Student: The target is a GST N-terminal domain-containing protein from Chlorophyta.

Target sequence: MAESLDTCLASATEPIVIFSYAGCPFCRKVEGALAEAKLPFKVIDFDADLDDGQTVHNEIHAKHKQKSVPLVFVKGKFIGGCNDGPEEWMGTMPLLKSGKLAAML

Starting minibinder: NLLRYYFSSLFFRSTEGFREALKLVGERLREGDEEAYEIFKDAQRRMREYYGEGNLNDVIEELEEMYEEGELDEEMLELLTSIAREVKESQ

Predicted starting complex, target first:
Amino acid sequence: MAESLDTCLASATEPIVIFSYAGCPFCRKVEGALAEAKLPFKVIDFDADLDDGQTVHNEIHAKHKQKSVPLVFVKGKFIGGCNDGPEEWMGTMPLLKSGKLAAML
Amino acid sequence: NLLRYYFSSLFFRSTEGFREALKLVGERLREGDEEAYEIFKDAQRRMREYYGEGNLNDVIEELEEMYEEGELDEEMLELLTSIAREVKESQ
């Protein structure tokens, strides 16, 4: 099956999707914070969960202009990484702490 | 070398484990340990390569949070952030 950003997002029943590498401490930080907030999320590990994770990672980088993990989506909308993103409003942790992430659900 | 064990794989199971590694290297930097400087600098370069440039910003943010929470003093904060910024600004 051809894996793409769109098929990955479509595969998730959860509104929050985190693209990840297992050893990244900031991927773990976002997961922990969302779990503590009791918000539903799915983690997709580029290496463990995808046959060609590099292609999906490159697609996200090209479309959203961020290479660094975590790469976080809420209801299909890219919200950036752990603390920031390509846009001033982005960043999972500040959006979570302000209540804006929960409001997007 | 304990520092090399903490940073050799760049595989951190949790934020807490990462924070413990940061405190360890910060104490050695306070003592003027040049090997600790090289180990941490190399780890920052490899984090940029493996997890992306944004992870260096995340390291700096984490260090600032640790300082505000009392896990680091101002000297350790400045020593560690200066190295992360040095790597971030290099090619």

Tutor: The structures here are predicted, and every binding outcome is computed from them rather than measured.

Student: The first trial changes binder Asp58 to Thr. The aspartate lies against target Phe26 and hydrogen-bonds to target Asn83, close to the like charge of Asp84. What happens?

Tutor: Predicted binding is much weaker, and no reliable pose emerges. The branched threonine probably cannot reproduce the aspartate's bond to Asn83.

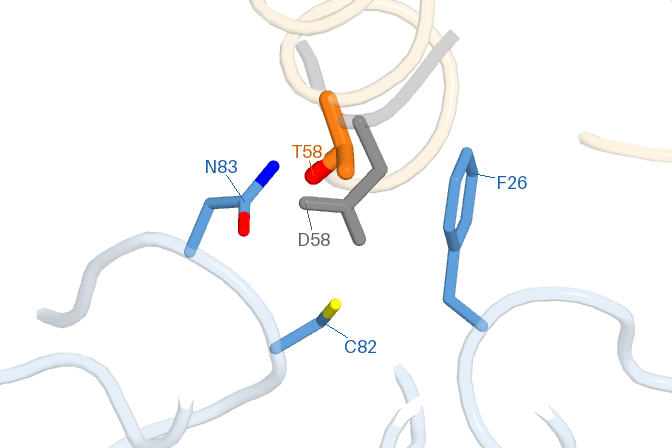
Binder Asp58 to Thr, with the old side chain gray, the new one orange, and target Phe26, Cys82 and Asn83 blue. Only one of the repeated predictions is pictured each time, with dashes for its possible hydrogen bonds; the text goes by what most predictions agree on, which may be fewer bonds.

Student: What about Asp58 to Glu, together with Phe18 to Tyr? Binder Phe18 rests on target Pro25 and Phe26.

Tutor: That gives a predicted loss. Tyr18 keeps both contacts, while Glu58 still bonds to target Asn83 and also reaches its backbone and Cys82. The contacts don't explain the loss, and either change could be responsible.

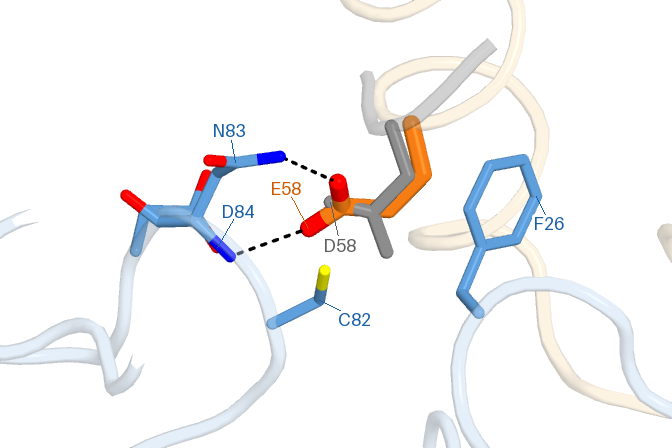
Binder Asp58 to Glu beside target Phe26, Cys82, Asn83 and Asp84.

Student: Gly54, early in the binder's fourth helix, only grazes target Ser68. How does Gly54 to Arg fare?

Tutor: Predicted binding is stronger, making this the best design so far. Arg54 lies along target Gln66, Ser68 and Gly85, hydrogen-bonds with the latter two, and forms a salt bridge with Asp84. Binder Asn57 also bonds to that aspartate. A long, positive side chain seems to suit this acidic loop.

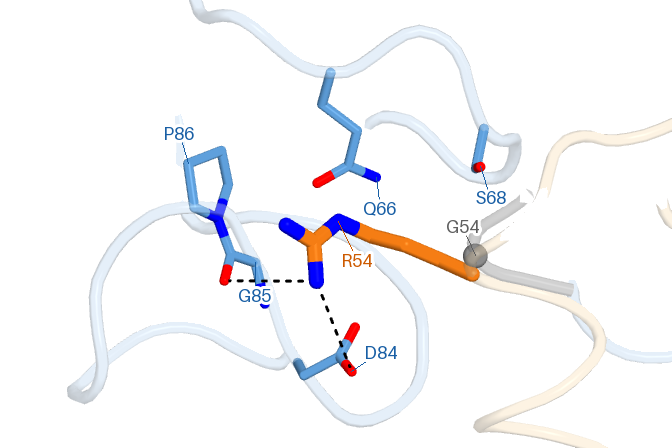
Binder Gly54 to Arg among target Gln66, Ser68, Asp84, Gly85 and Pro86.

Student: With Arg54 carried forward, what does Thr15 to Trp do? The threonine, in the binder's second helix, touches target Lys29.

Tutor: Predicted binding is about the same, so Thr15 stays. The tryptophan covers target Pro25 and Phe26 as well as Lys29, but binder Glu62 loses its packing against that lysine, which may offset the extra coverage.

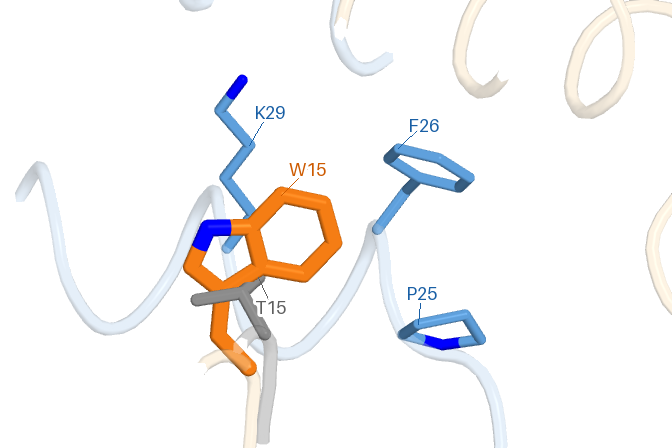
Binder Thr15 to Trp near target Pro25, Phe26 and Lys29.

Student: Binder Asn57 hydrogen-bonds to target Asp84, and binder Val59 sits against target Phe26. What comes of Asn57 to Arg with Val59 to Phe?

Tutor: A large predicted loss. Arg57 makes a salt bridge with Asp84, but Phe59 hardly reaches Phe26, and binder Glu62 loses contact with that ring. The added bulk may disturb the packing, though neither change is tested alone.

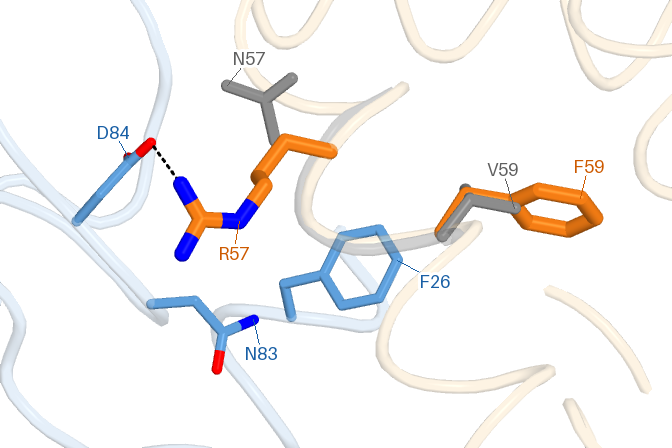
Binder Asn57 to Arg and Val59 to Phe, with target Phe26, Asn83 and Asp84.

Student: And Phe12 to Met with Glu53 to Asn? Phe12, in a binder loop, touches target Pro25, while Glu53 bonds through its backbone to target Ser68.

Tutor: The pair makes predicted binding much weaker. Both contacts survive, but binder Met47 leaves target Pro25, and binder Asn55 and Asp58 lose bonds to the target backbone at Val69 and Asn83. That suggests a subtle shift in seating, which either change might cause.

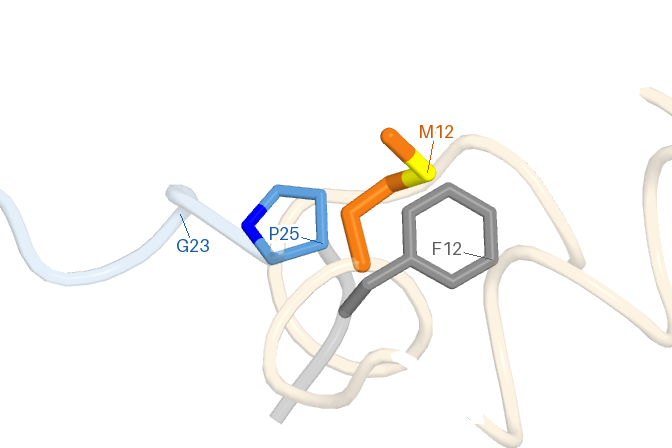
Binder Phe12 to Met beside target Gly23 and Pro25.

Student: What if the binder ring resting on target Pro25 and Phe26 is replaced, with Phe18 to Leu?

Tutor: Predicted binding is essentially unchanged, and Phe18 stays. Leucine keeps only the Phe26 contact, while binder Thr15 now touches both target residues, perhaps compensating for the smaller side chain.

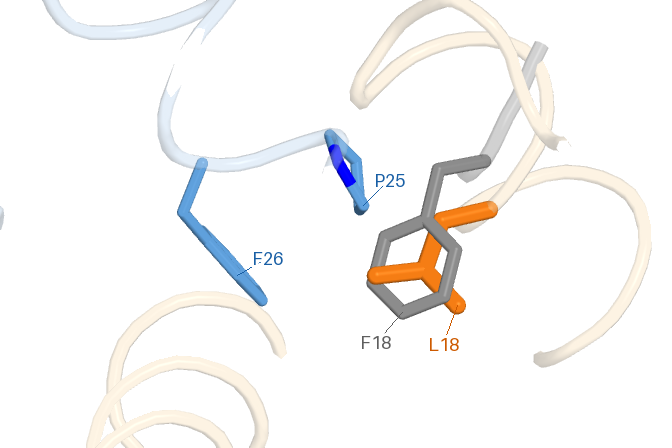
Binder Phe18 to Leu next to target Pro25 and Phe26.

Student: How about Glu53 to Met on its own, where the binder backbone bonds to target Ser68?

Tutor: The predicted loss is large. Met53 has no consistent partner, and binder Tyr51 and Asn55 lose their bonds to the backbone of target Val69. Glutamate is favorable near the start of a helix, so replacing it with methionine may unsettle the local structure.

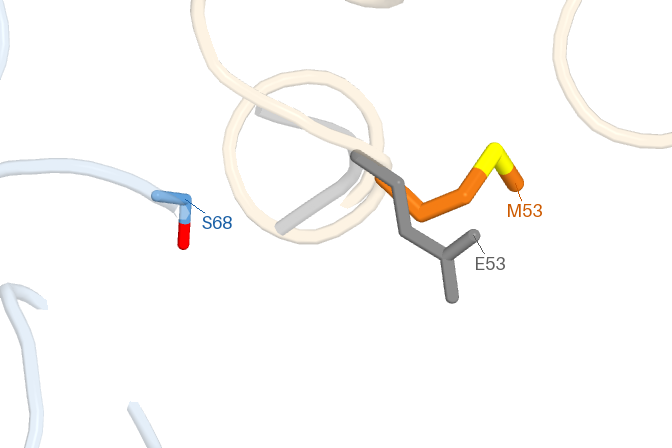
Binder Glu53 to Met near target Ser68.

Student: Tyr51, in the binder's third helix, nestles among target Tyr21, Gly23, Cys24 and Val69, bonding to the backbones of Gly23 and Val69. What follows from Tyr51 to Arg?

Tutor: Much weaker predicted binding. The binder adopts a different pose, in which Arg51 makes no lasting contact. This site probably needs a flat aromatic ring, which a flexible, charged chain imitates poorly.

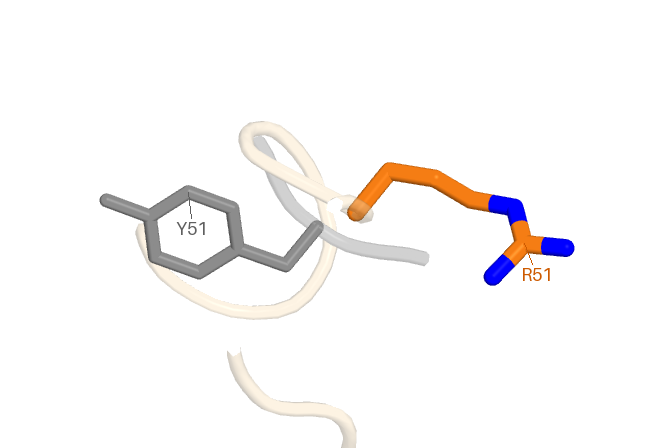
Binder Tyr51 to Arg, with the old binder laid onto the new pose and no target residue close enough to draw.

Student: Binder Asp58 touches target Phe26 and now bonds to both the side chain and backbone of target Asn83. What does Asp58 to Phe give?

Tutor: A large predicted loss, with no dependable pose. A phenyl ring cannot make those hydrogen bonds and may crowd the site. Taken with the threonine result, this suggests a precise polar fit.

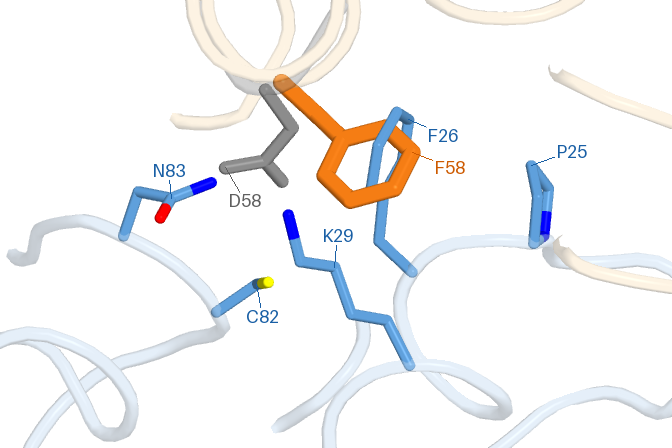
Binder Asp58 to Phe, laid onto the earlier design's pose, with target Pro25, Phe26, Lys29, Cys82 and Asn83.

Student: Binder Arg54 spans target Gln66, Ser68 and Gly85 and pairs with Asp84. How does Arg54 to Lys compare?

Tutor: Predicted binding is far weaker. Lysine keeps the packing and the salt bridge but lacks the bond to the Gly85 backbone, and binder Asn57 and Asp58 also lose hydrogen bonds. Charge alone seems insufficient, as arginine's broad guanidinium group can engage several partners at once.

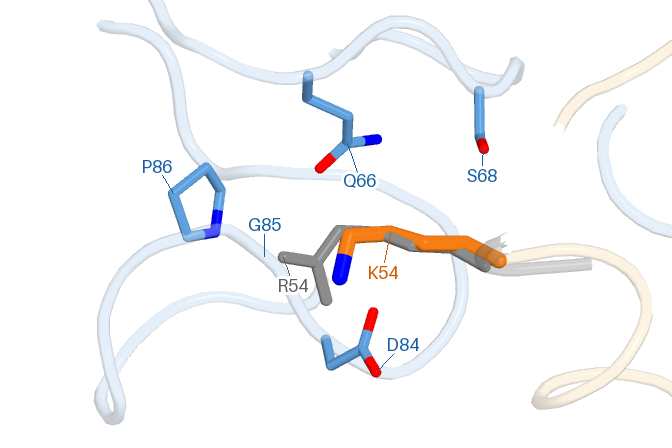
Binder Arg54 to Lys among target Gln66, Ser68, Asp84, Gly85 and Pro86.

Student: Back at the binder's backbone bond to target Ser68, what is the effect of Glu53 to Pro?

Tutor: It brings a predicted gain, so Pro53 joins Arg54 in the best design so far. Proline only brushes Ser68, while binder Thr15 gains bonds to the target backbone at Pro25 and Lys29. The rigid ring may set the start of the fourth helix better than glutamate, and much better than methionine.

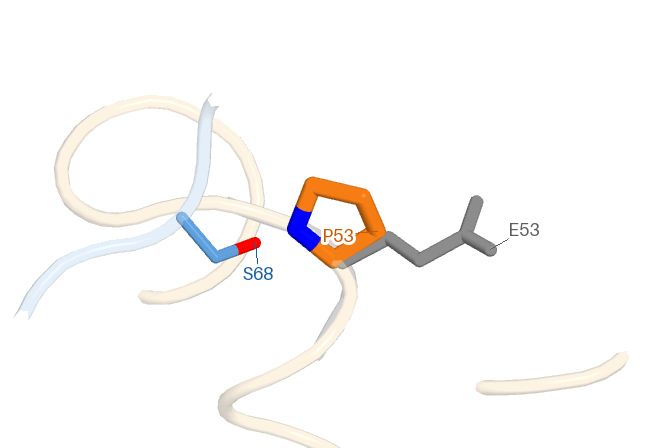
Binder Glu53 to Pro near target Ser68.

Student: From there, what about Pro53 to Ala, given the proline's light touch on target Ser68?

Tutor: Predicted binding weakens, even though alanine restores the backbone bond to Ser68. That supports the inference that backbone shape matters more here than this bond.

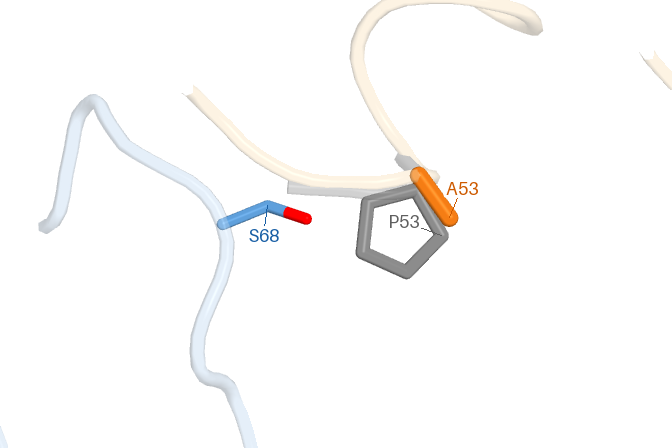
Binder Pro53 to Ala near target Ser68.

Student: With Pro53 retained, binder Arg54 still engages target Gln66, Ser68, Asp84 and Gly85. What happens with Arg54 to Gly?

Tutor: There is a large predicted loss. Only a faint contact with Ser68 remains at this position, so the proline apparently cannot make up for the arginine's interactions.

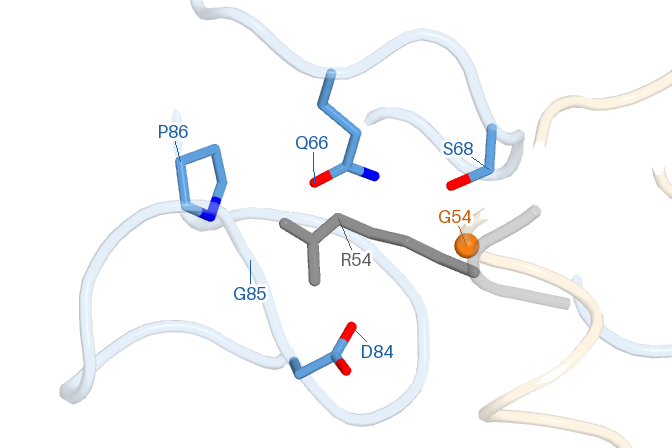
Binder Arg54 to Gly with target Gln66, Ser68, Asp84, Gly85 and Pro86.

Student: And Arg54 to Asn, starting from those same contacts?

Tutor: Predicted binding again falls sharply. Asparagine holds on to target Ser68 and hydrogen-bonds to Asp84, but misses Gln66 and Gly85 and offers no salt bridge. It probably lacks both the reach and the charge this site favors.

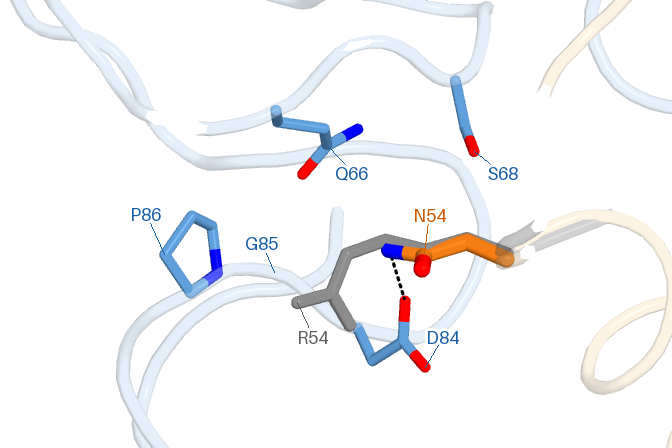
Binder Arg54 to Asn with target Gln66, Ser68, Asp84, Gly85 and Pro86.

Student: Glu62, well inside the binder's fourth helix, contacts target Phe26 and forms a salt bridge with target Lys29. How does Glu62 to Pro turn out?

Tutor: Predicted binding is much weaker, and the binder has no convincing placement. Proline removes the charge and, lacking a backbone NH, probably disrupts the helix this far from its start.

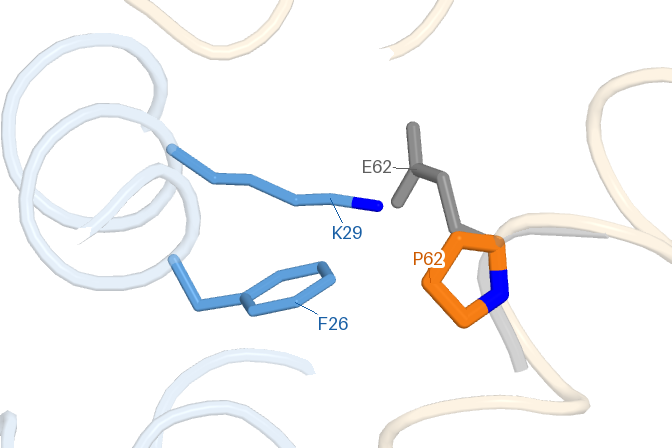
Binder Glu62 to Pro, laid onto the earlier design's pose, with target Phe26 and Lys29.

Student: Tyr50, in the binder's third helix, makes only glancing contact with target Tyr21. What does Tyr50 to Gly do?

Tutor: It causes a large predicted loss, leaving no trustworthy pose. So slight a contact doesn't explain that. The tyrosine may support the binder's own fold, and glycine tends to destabilize helices.

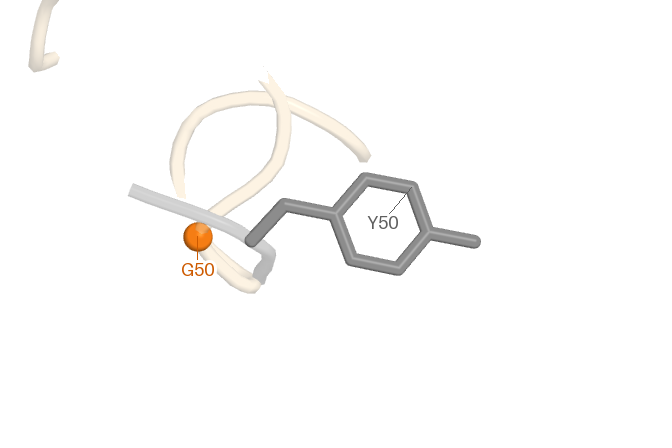
Binder Tyr50 to Gly, laid onto the earlier design's pose, with no target residue close enough to draw.

Student: What about Thr15 to Ile with Asn55 to Thr? Binder Thr15 touches target Lys29 and bonds to the backbones of Pro25 and Lys29. Binder Asn55 touches target Phe26 and bonds to the Val69 backbone.

Tutor: Predicted binding is stronger, and both changes are kept. Those hydrogen bonds go, but Ile15 covers target Pro25, Phe26 and Lys29, and Thr55 stays against Phe26. Binder Phe11 settles onto target Ala22 and Gly23, and binder Phe12 gains a backbone bond to Gly23. Better nonpolar packing is a plausible reason, though neither change can take sole credit.

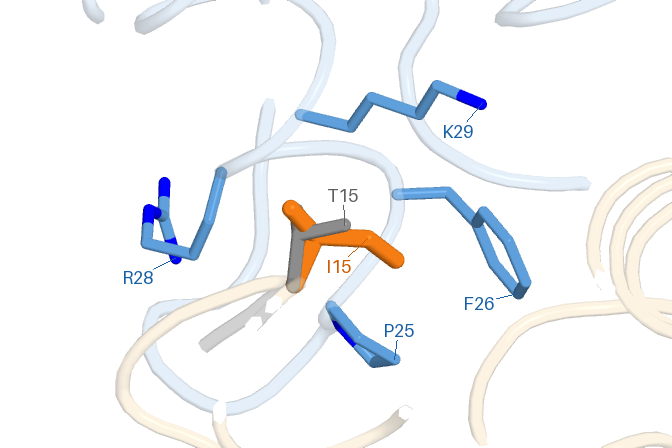
Binder Thr15 to Ile beside target Pro25, Phe26, Arg28 and Lys29.

Student: Which design is best overall?

Tutor: The one carrying Thr15 to Ile, Glu53 to Pro, Gly54 to Arg and Asn55 to Thr. Its predicted binding is much stronger than the starting design's, and its interface is modelled with confidence.

Final sequence: NLLRYYFSSLFFRSIEGFREALKLVGERLREGDEEAYEIFKDAQRRMREYYGPRTLNDVIEELEEMYEEGELDEEMLELLTSIAREVKESQ

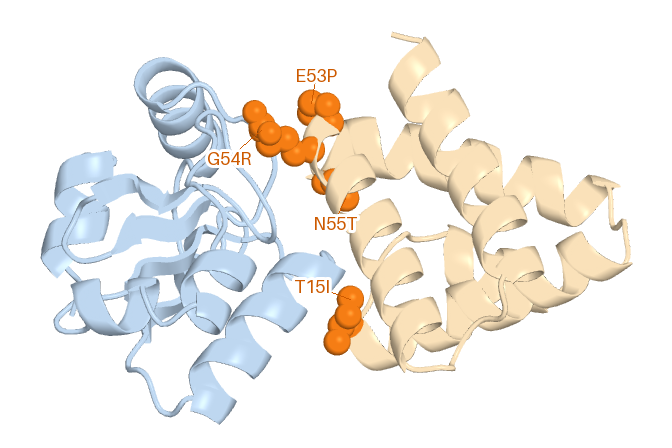
The whole final complex, with the target pale blue, the binder pale orange and the side chains that differ from the start as orange spheres.

Student: So what does this target want from a binder?

Tutor: The predictions favor a largely nonpolar cover over target Pro25 and Phe26, supplied by binder Phe12, Ile15, Phe18, Met47, Thr55 and Val59, with some latitude in size at positions 15 and 18. Beside it, they favor the aromatic binder Tyr51 against target Tyr21, Gly23, Cys24 and Val69.

The polar positions look more exacting. Binder position 54 does best with arginine, reaching target Asp84 and the Gly85 backbone, and position 58 with aspartate, bonding to target Asn83. The acidic binder residues Glu62 and Glu65 pair with target Lys29, and Glu65 also with target Lys97. Proline is favored at binder position 53, where the fourth helix begins.

On the binder, the predictions argue against lysine, asparagine or glycine at 54, threonine or phenylalanine at 58, arginine at 51 and methionine at 53. They also disfavor helix-breaking residues within the helices, such as proline at 62 or glycine at 50, even where the original side chain scarcely meets the target.